The target is subunit E of a bacterial NAD(P)H-dependent oxidoreductase, or possibly one domain of it. The site combines a helical patch, carrying both charged and hydrophobic side chains, with neighbouring loops and strands. The binder is a nanobody, numbered sequentially along its chain rather than by an antibody scheme. Every structure here, and every gain, loss or tie in binding, is computed rather than measured.

The target sequence: MTLEFSPENKKEVEWLISRYPTKQAATLPVLHVAQQQFGWISHDVMNLVAKTLDEPVSRVEDVVTFYTMFHQHEVGKYHFQVCHTLGCAINGASQVVDYLEKKCGVKCGEGRSADGKFSIVKVECLGSCGTAPMLQLNDDYHENLTKEKIDALITACK

The starting nanobody: QVQLQESGGGLVQAGGSLRLSCAASGSTSRFILTDWDRQAPGKQRELVATINILGGTHYADSVKGRFTISRDNAKNTVYLQMNSLKPEDTAVYYCNAYRFYGLYGSTRYWGQGTQVTVSS

Co-folded model of the target and the binder:
């Protein structure tokens, strides 16, 4: 299967490449455009990005595997990223994960729920040690979590 | 919400130095890239320097060797040290930061700009 960027994203990628002094300087934003279009960074997507940037696919794979922001598996429509750094772990991050798993019907780190609606992963520090437990739901941060807040979040996921 | 505030601009003689600061407020440690752009009167905005989340840096050829971009994560601040300034460096300097939000989008935030004027 041959993947390609949409016309709109191809223009964005060309702009990113032209803006930076080397193609390699554009690796992170180009991978982001790819993730927005394809939903996650499969090996086929890695090959597209590597070809676009004229660099080895192993180099692209190293970047994708190093950064948790890049999805290496399909993610649900509602993707929960639960902070599990030391401060968050002490303040109940594992209990948040357990509760989400039960309510959403998906195991943390095991892809998406059967209906494709939910996914859950653990991530390193989201930059807010004083507001644990916290998570990111898609693009939105949710801090000082309680069961009531989590229930409200899940109820809002249609 | 993220806000970026530039400071450190001003008037300086050719050959002099300035250090620009780009301070971020709000939830900030997740910037994939922070860039300095500049725009001289009547010209298009151009990239000057970029620093990525790993600390990798890249520079426009016109400033390479004279400008240094750096980051202080504790202060959520990115700096542009500008040495050996030339009148051609006269411009409004803008910082911008790229925040990555997974599937649902990204946002590039722009500062208001700070004027740098280099007199001969």
């Amino acid at each position: 299967m041959t993947l390609e960027f949409s016309p709109e994203n191809k223009k964005e990628v060309e702009w990113l490449i032209s803006r930076y002094p080397t193609k390699q300087a554009a690796t992170l934003p180009v991978l982001h455009v790819a993730q927005q279009q394809f939903g996650w960074i499969s090996h086929d997507v890695m090959n597209l990005v590597a070809k676009t940037l004229d660099e080895p696919v192993s180099r692209v794979e190293d970047v994708v595997t190093f950064y948790t922001m890049f999805h290496q598996h399909e993610v649900g429509k509602y993707h929960f990223q639960v902070c599990h750094t030391l401060g968050c772990a002490i303040n109940g991050a594992s209990q948040v994960v357990d509760y989400l798993e039960k309510k959403c019907g998906v195991k943390c780190g095991e892809g998406r729920s059967a209906d494709g609606k939910f996914s859950i992963v653990k991530v390193e520090c989201l930059g807010s040690c004083g507001t644990a437990p916290m998570l990111q739901l898609n693009d939105d941060y949710h801090e000082n979590l309680t069961k009531e807040k989590i229930d409200a979040l899940i109820t809002a996921c249609k | 919400q993220v806000q970026l505030q530039e400071s450190g601009g001003g008037l300086v003689q050719a050959g002099g130095s300035l250090r620009l600061s780009c301070a971020a407020s709000g939830s900030t440690s997740r910037f994939i890239l922070t860039d300095w752009d500049r725009q001289a009167p009547g010209k298009q905005r151009e990239l000057v320097a970029t620093i990525n989340i790993l600390g990798g840096t890249h520079y426009a050829d016109s400033v390479k060797g004279r400008f240094t971009i750096s980051r202080d994560n504790a202060k959520n601040t990115v700096y542009l040290q500008m040495n050996s300034l030339k009148p051609e460096d006269t411009a409004v300097y803008y910082c911008n930061a790229y925040r990555f939000y997974g599937l649902y989008g990204s946002t590039r935030y722009w500062g208001q700009g700070t004027q740098v004027t280099v007199s001969s």

At the outset, the binder's D35 and D37 form salt bridges with the target's R19, CDR2 rests against the target's Y20 and Y67, and CDR3 reaches across the target's H32 toward D139. Mutations are always in the binder, and each variant is built on the best design so far.

F100I changes a CDR3 phenylalanine lying against the target's H32, M69 and F70. Introducing it raises the predicted affinity, and it is carried forward. Isoleucine keeps H32 and M69 but gives up F70, and the nearby binder residues L103 and Y104 lose contacts too. A smaller hydrophobic group may fit more comfortably, though the contacts alone don't explain the gain.

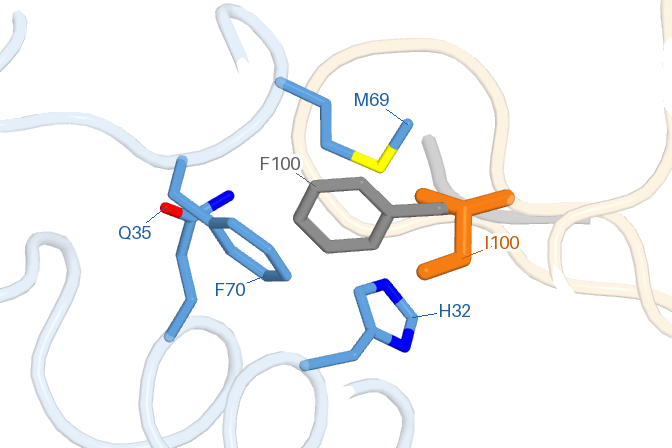
F100I beside the target's H32, M69 and F70, with the old side chain gray, the new one orange and target residues blue. Throughout, dashed lines are the polar contacts of just the one model drawn; some don't hold up in repeat predictions, and the text doesn't count them.

Consider S29W+Y101Q. S29 in CDR1 touches the target's L126, while Y101 in CDR3 only grazes Q136 and D139. Predicted affinity falls sharply, and the variant has no reliable pose. Tryptophan may be too large for the serine's place, but either mutation could be responsible.

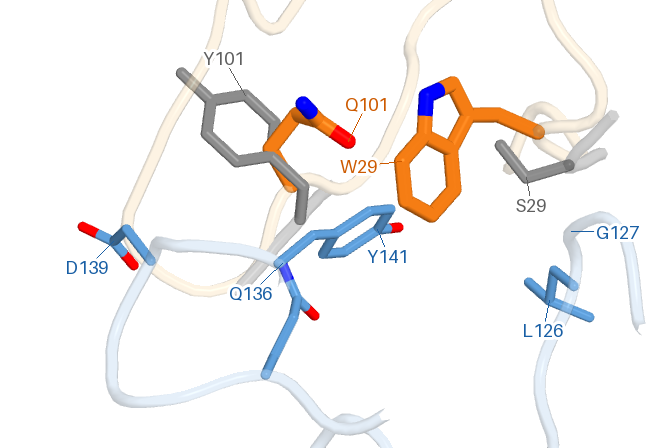
S29W+Y101Q on the earlier pose, near the target's L126, Q136 and D139.

L33I+I100N alters a CDR1 leucine resting on the target's P29 and the isoleucine against H32 and M69. The pair produces much looser predicted binding, with no dependable pose. A polar amide could be a poor partner for methionine, although the changed branching at position 33 may also matter.

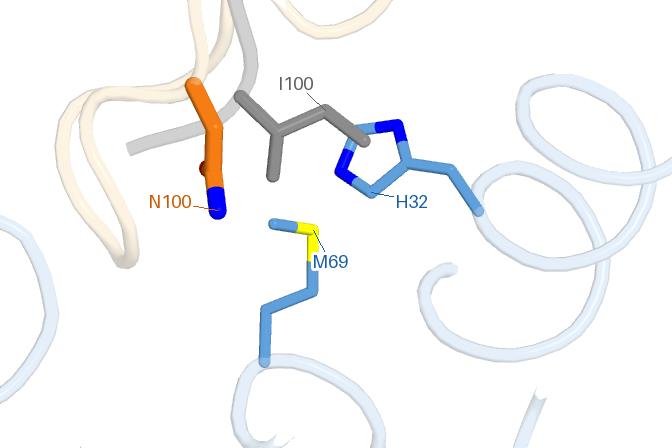
I100N on the earlier pose, with the target's H32 and M69.

T28G+D35Y makes two changes in CDR1. T28 lies against the target's G127 and S128, and D35 pairs with R19 while hydrogen-bonding to Y20. This binder is a weaker predicted hit than the best design so far. The pose shifts, G28 makes no lasting contact, and Y35 settles against the target's W15. That aromatic contact probably cannot repay the lost salt bridge and threonine packing.

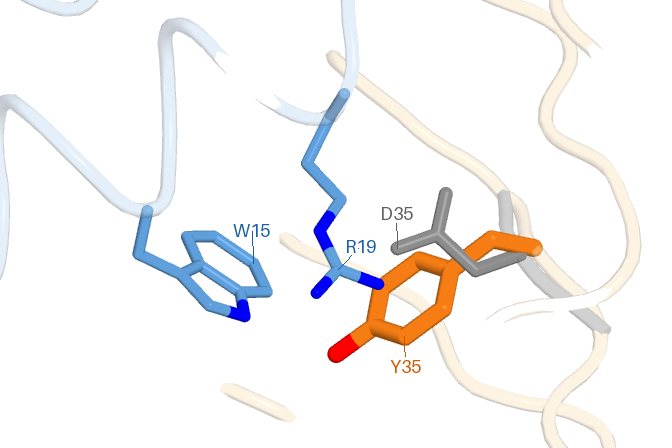
D35Y near the target's W15 and R19, with the old binder laid onto the new pose.

G105D+R108K changes CDR3, where the backbone of G105 hydrogen-bonds to the target's D139 and R108 sits near the similarly charged R19. With both in place, the binder is predicted to underperform badly, and its placement is uncertain. The new aspartate might be repelled by D139, while lysine leaves the positive charge near R19.

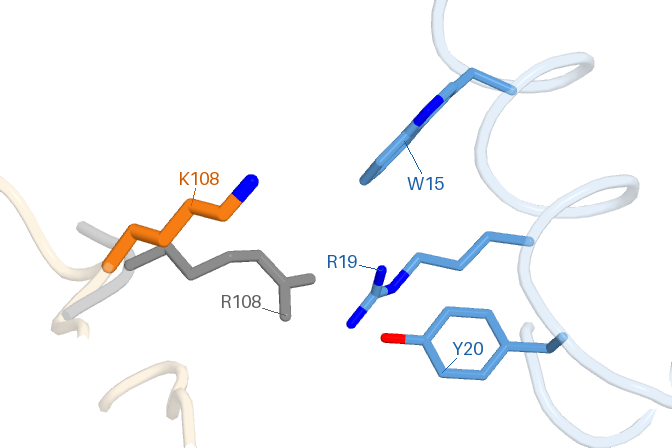
R108K on the earlier pose, with the target's W15, R19 and Y20.

L33Q puts a polar side chain where leucine meets the target's P29. Introducing it lowers the predicted affinity. No trustworthy pose emerges, so the contacts offer no explanation.

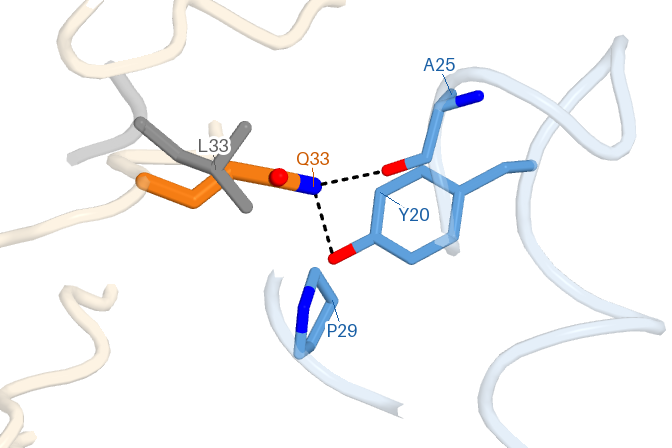
L33Q among the target's Y20, A25 and P29.

Now consider L33Q+L54G, which also removes a CDR2 leucine that lies on the target's F66 and Y67 and makes a backbone hydrogen bond to Y67. Predicted affinity rises, and both mutations are kept. Q33 still touches P29 and adds a hydrogen bond to the target's A25 backbone, while G54 hardly reaches Y67. Since L33Q alone was a setback, glycine may give the binder room to seat the glutamine. L54G was not tried by itself.

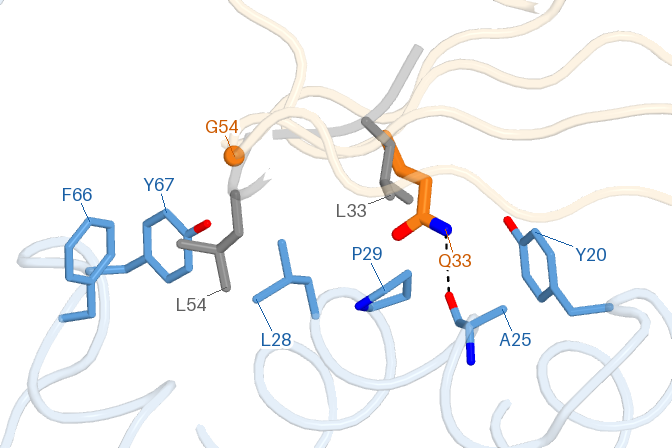
L33Q+L54G with the target's A25, P29, F66 and Y67.

D35G+R108K removes the aspartate that engages the target's R19 and Y20, and swaps an arginine now lying against W15. It produces far looser computed binding and no reliable pose. Losing the carboxylate is a plausible cause, but R108K appeared in an earlier poor variant too.

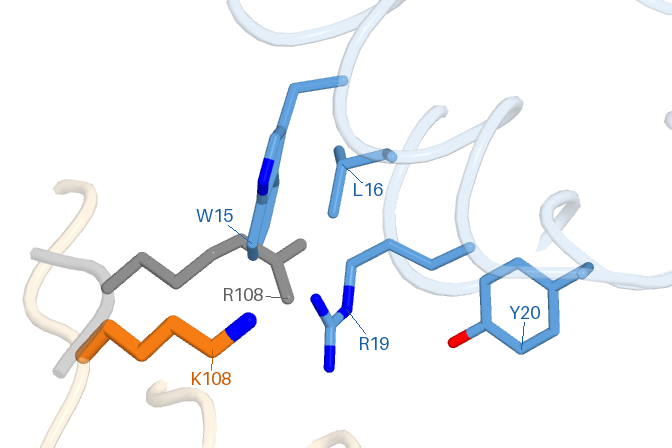
R108K near the target's W15, R19 and Y20.

D35E keeps the negative charge facing the target's R19 and Y20 but adds one carbon to the side chain. The binder is a much weaker predicted hit, without a convincing pose. Charge alone seems insufficient: aspartate's shorter reach probably lets it meet both partners at once.

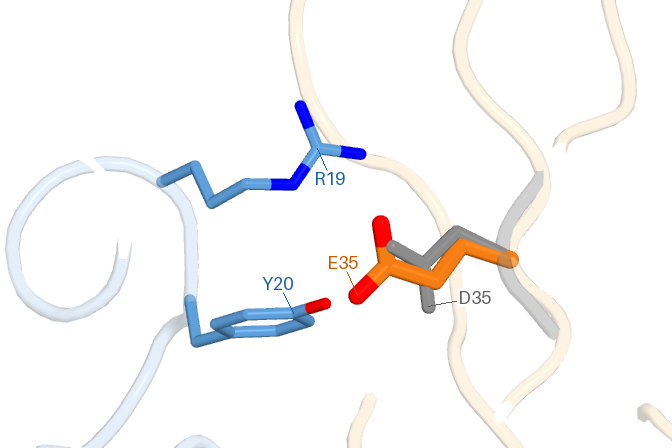
D35E on the earlier pose, facing the target's R19 and Y20.

T50F enlarges a CDR2 threonine that sits against the target's Y20. With it in place, the binder falls far behind in predicted affinity. The ring touches both Y20 and A25, but the binder's Q33 trades its bond to A25 for one to Y20, and its H58 loses A25. The extra bulk appears to displace useful neighbours.

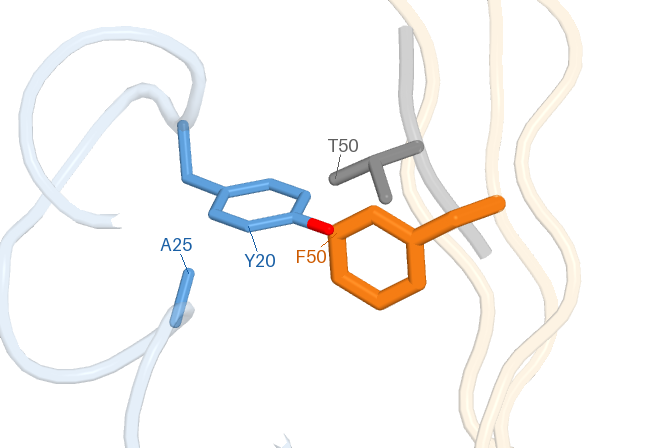
T50F beside the target's Y20 and A25.

T50E+Y101W replaces the same threonine on the target's Y20, along with a tyrosine that only brushes D139. Introducing the pair greatly lowers the predicted affinity and leaves the pose unresolved. A longer, charged residue may fit poorly against Y20, though the tryptophan could contribute.

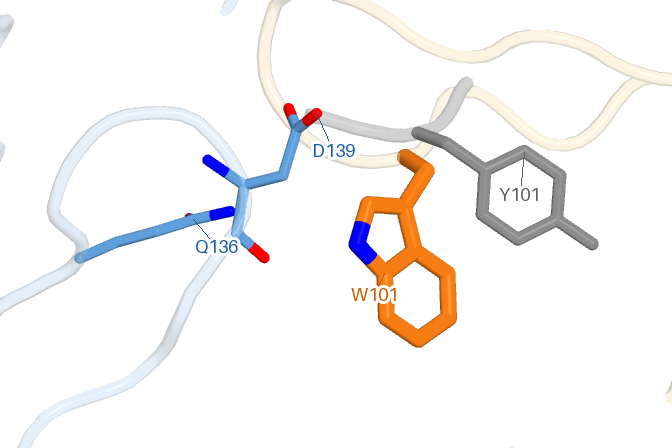
Y101W on the earlier pose, near the target's Q136 and D139.

Consider Y98D+R108F, both in CDR3. Y98 lies against the target's P29 and H32 and hydrogen-bonds to the histidine, while R108 touches W15 near R19. Computed affinity drops steeply, with no credible pose. Aspartate likely cannot replace the ring's packing, and any benefit from removing the charge beside R19 stays hidden.

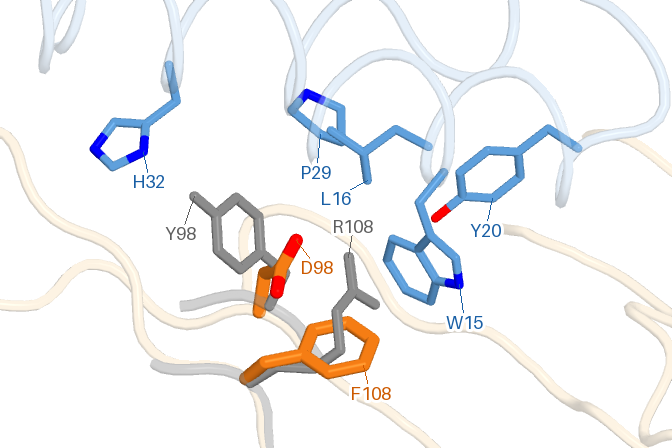
Y98D+R108F on the earlier pose, with the target's W15, P29 and H32.

G102R+G105S replaces two CDR3 glycines. G102 skims the target's Q136, N138 and D139, and G105 now scarcely meets H32. The pair produces tighter predicted binding and is carried forward. R102 lies against the target's D139 and hydrogen-bonds to its backbone. The backbones of both new residues bond to the target's Q36, and that of S105 also to D139. The binder's Y101 gains bonds to the target's Q81 and E124. Replacing flexible glycines may settle the loop into a better shape, though neither mutation can be credited alone.

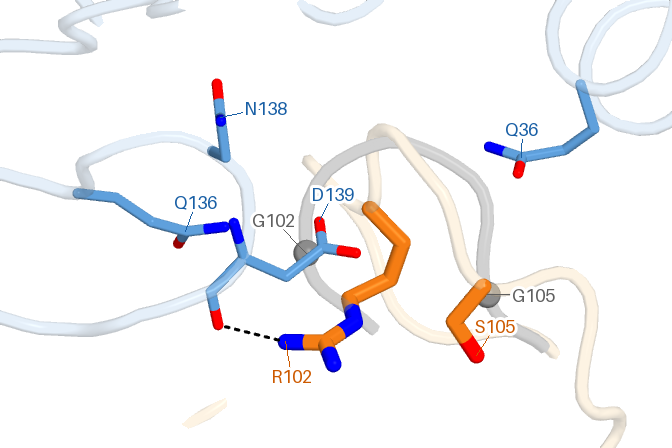
G102R+G105S with the target's Q36, N138 and D139.

T28I+Y101N changes a threonine bonded to the target's G127 backbone and a tyrosine that is now deeply engaged. Y101 packs against the target's M69, Q81, V123 and L126 and hydrogen-bonds to T68, Q81, E124 and Q136. The binder is a weaker predicted hit. I28 holds no steady contact, N101 just grazes D139, and the binder's R102 loses its bond to the D139 backbone. Isoleucine lacks threonine's hydroxyl, and asparagine is probably too small to fill the tyrosine's place.

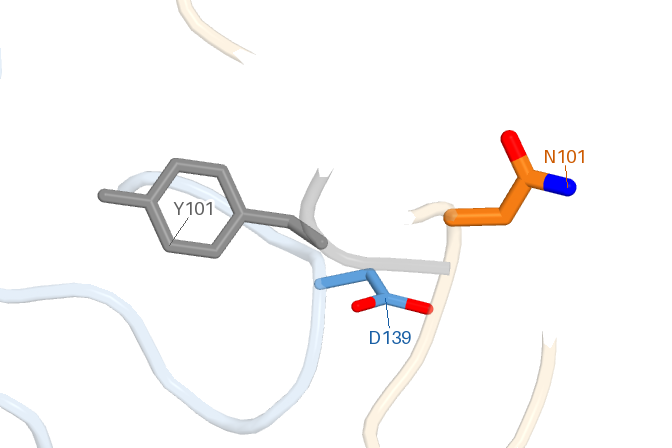
Y101N near the target's D139, with the old binder laid onto the new pose.

Y98W enlarges a tyrosine that now hydrogen-bonds to the target's E12 and sits among L16, P29, H32 and V33. With it in place, the binder is predicted to do far worse. Tryptophan retains only L16 and P29, and the binder's W110 loses the target's W15. The spot seems to suit tyrosine's particular shape and hydroxyl.

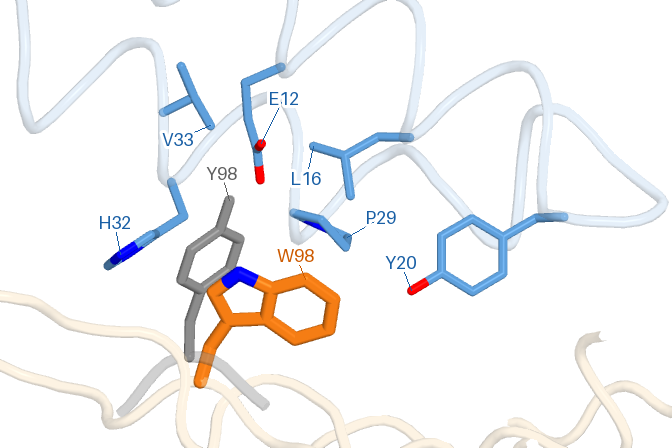
Y98W among the target's E12, L16, P29, H32 and V33.

D35Y+Y104R changes the aspartate paired with the target's R19 and Y20, plus a CDR3 tyrosine that rests on N138 and bonds to D139 through its backbone. Introducing them sharply lowers the predicted affinity, and no reliable pose remains. The missing salt bridge is again a suspect, with the arginine's role unknown.

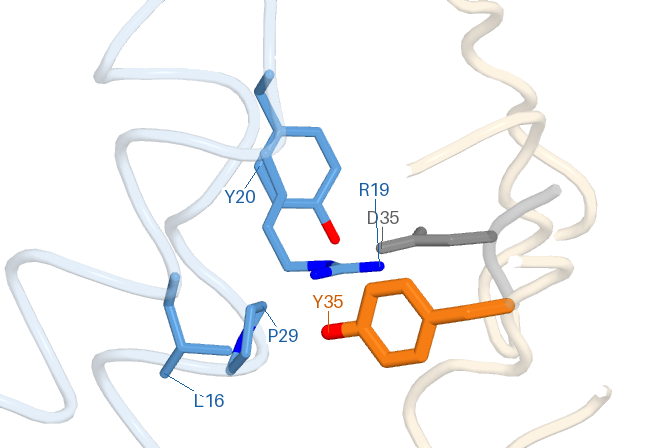
D35Y near the target's L16, R19, Y20 and P29.

Consider N96S+I100R, at two CDR3 positions that now make only glancing contact, with the target's R19 and C125 respectively. Predicted affinity is greatly reduced and the pose is uncertain. Such light contacts don't explain the loss, though these residues may help shape the loop.

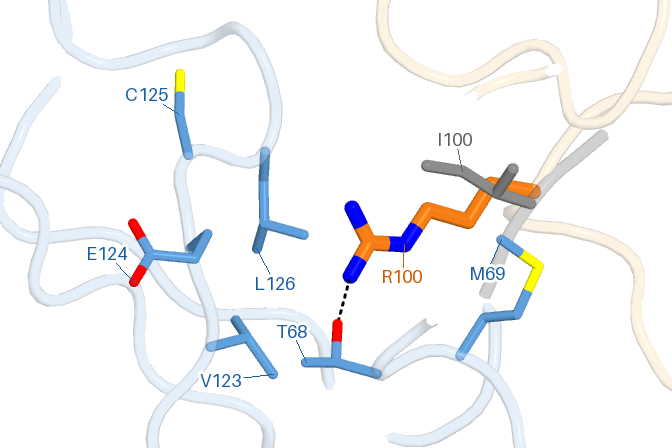
I100R near the target's M69, E124, C125 and L126.

Y98F+S105Y removes the hydroxyl that reaches the target's E12 and enlarges the serine whose backbone bonds to Q36 and D139. It produces much looser predicted binding, with no dependable pose. The lost hydrogen bond, crowding at position 105, or both could be responsible.

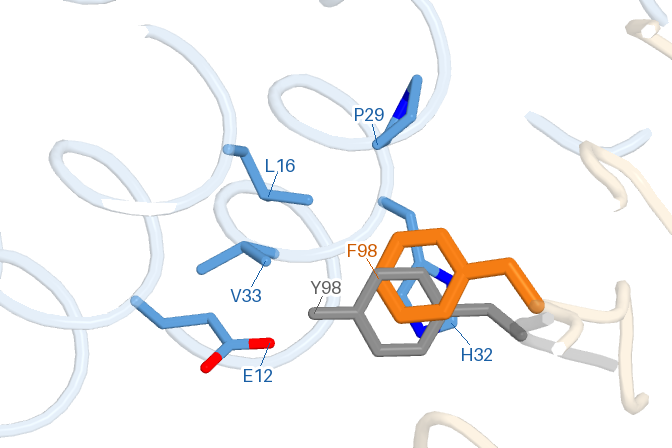
Y98F on the earlier pose, with the target's E12, L16, P29 and H32.

The best design overall carries L33Q+L54G+F100I+G102R+G105S. It is predicted to bind far better than the starting nanobody, although its modelled interface is only moderately certain.

Its sequence: QVQLQESGGGLVQAGGSLRLSCAASGSTSRFIQTDWDRQAPGKQRELVATINIGGGTHYADSVKGRFTISRDNAKNTVYLQMNSLKPEDTAVYYCNAYRIYRLYSSTRYWGQGTQVTVSS

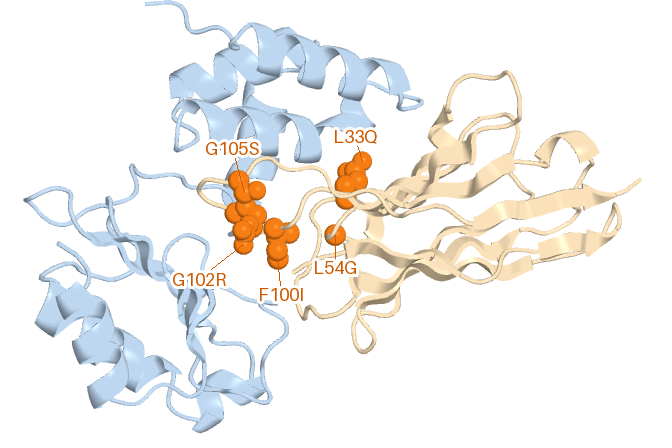
The final complex, with the target pale blue, the binder pale orange and side chains that differ from the start as orange spheres.

For this target, the predictions favor a binder that grips the helical patch with closely fitted side chains. The clearest preferences come from single mutations: aspartate at binder position 35 for the target's R19 and Y20, a compact threonine at 50 against Y20, and tyrosine at 98 to reach E12 while packing among L16, P29, H32 and V33. The binder's D37 supplies another salt bridge to R19, but was never varied.

Elsewhere, the predictions favor isoleucine over phenylalanine at binder position 100, and glutamine at 33 when accompanied by glycine at 54. Arginine at 102 with serine at 105 appears to hold CDR3 along the target's Q36 and D139, with the binder's Y101 nestled among M69, V123 and L126. Keeping that tyrosine, and threonine at 28 for the target's G127 backbone, looks preferable, though both were changed only in pairs.

The changes to avoid, by these predictions, are lengthening or removing the carboxylate at 35, adding bulk at 50 and replacing the tyrosine at 98. Polar or charged residues at 100 also fared poorly, with the caveat that each came alongside another mutation.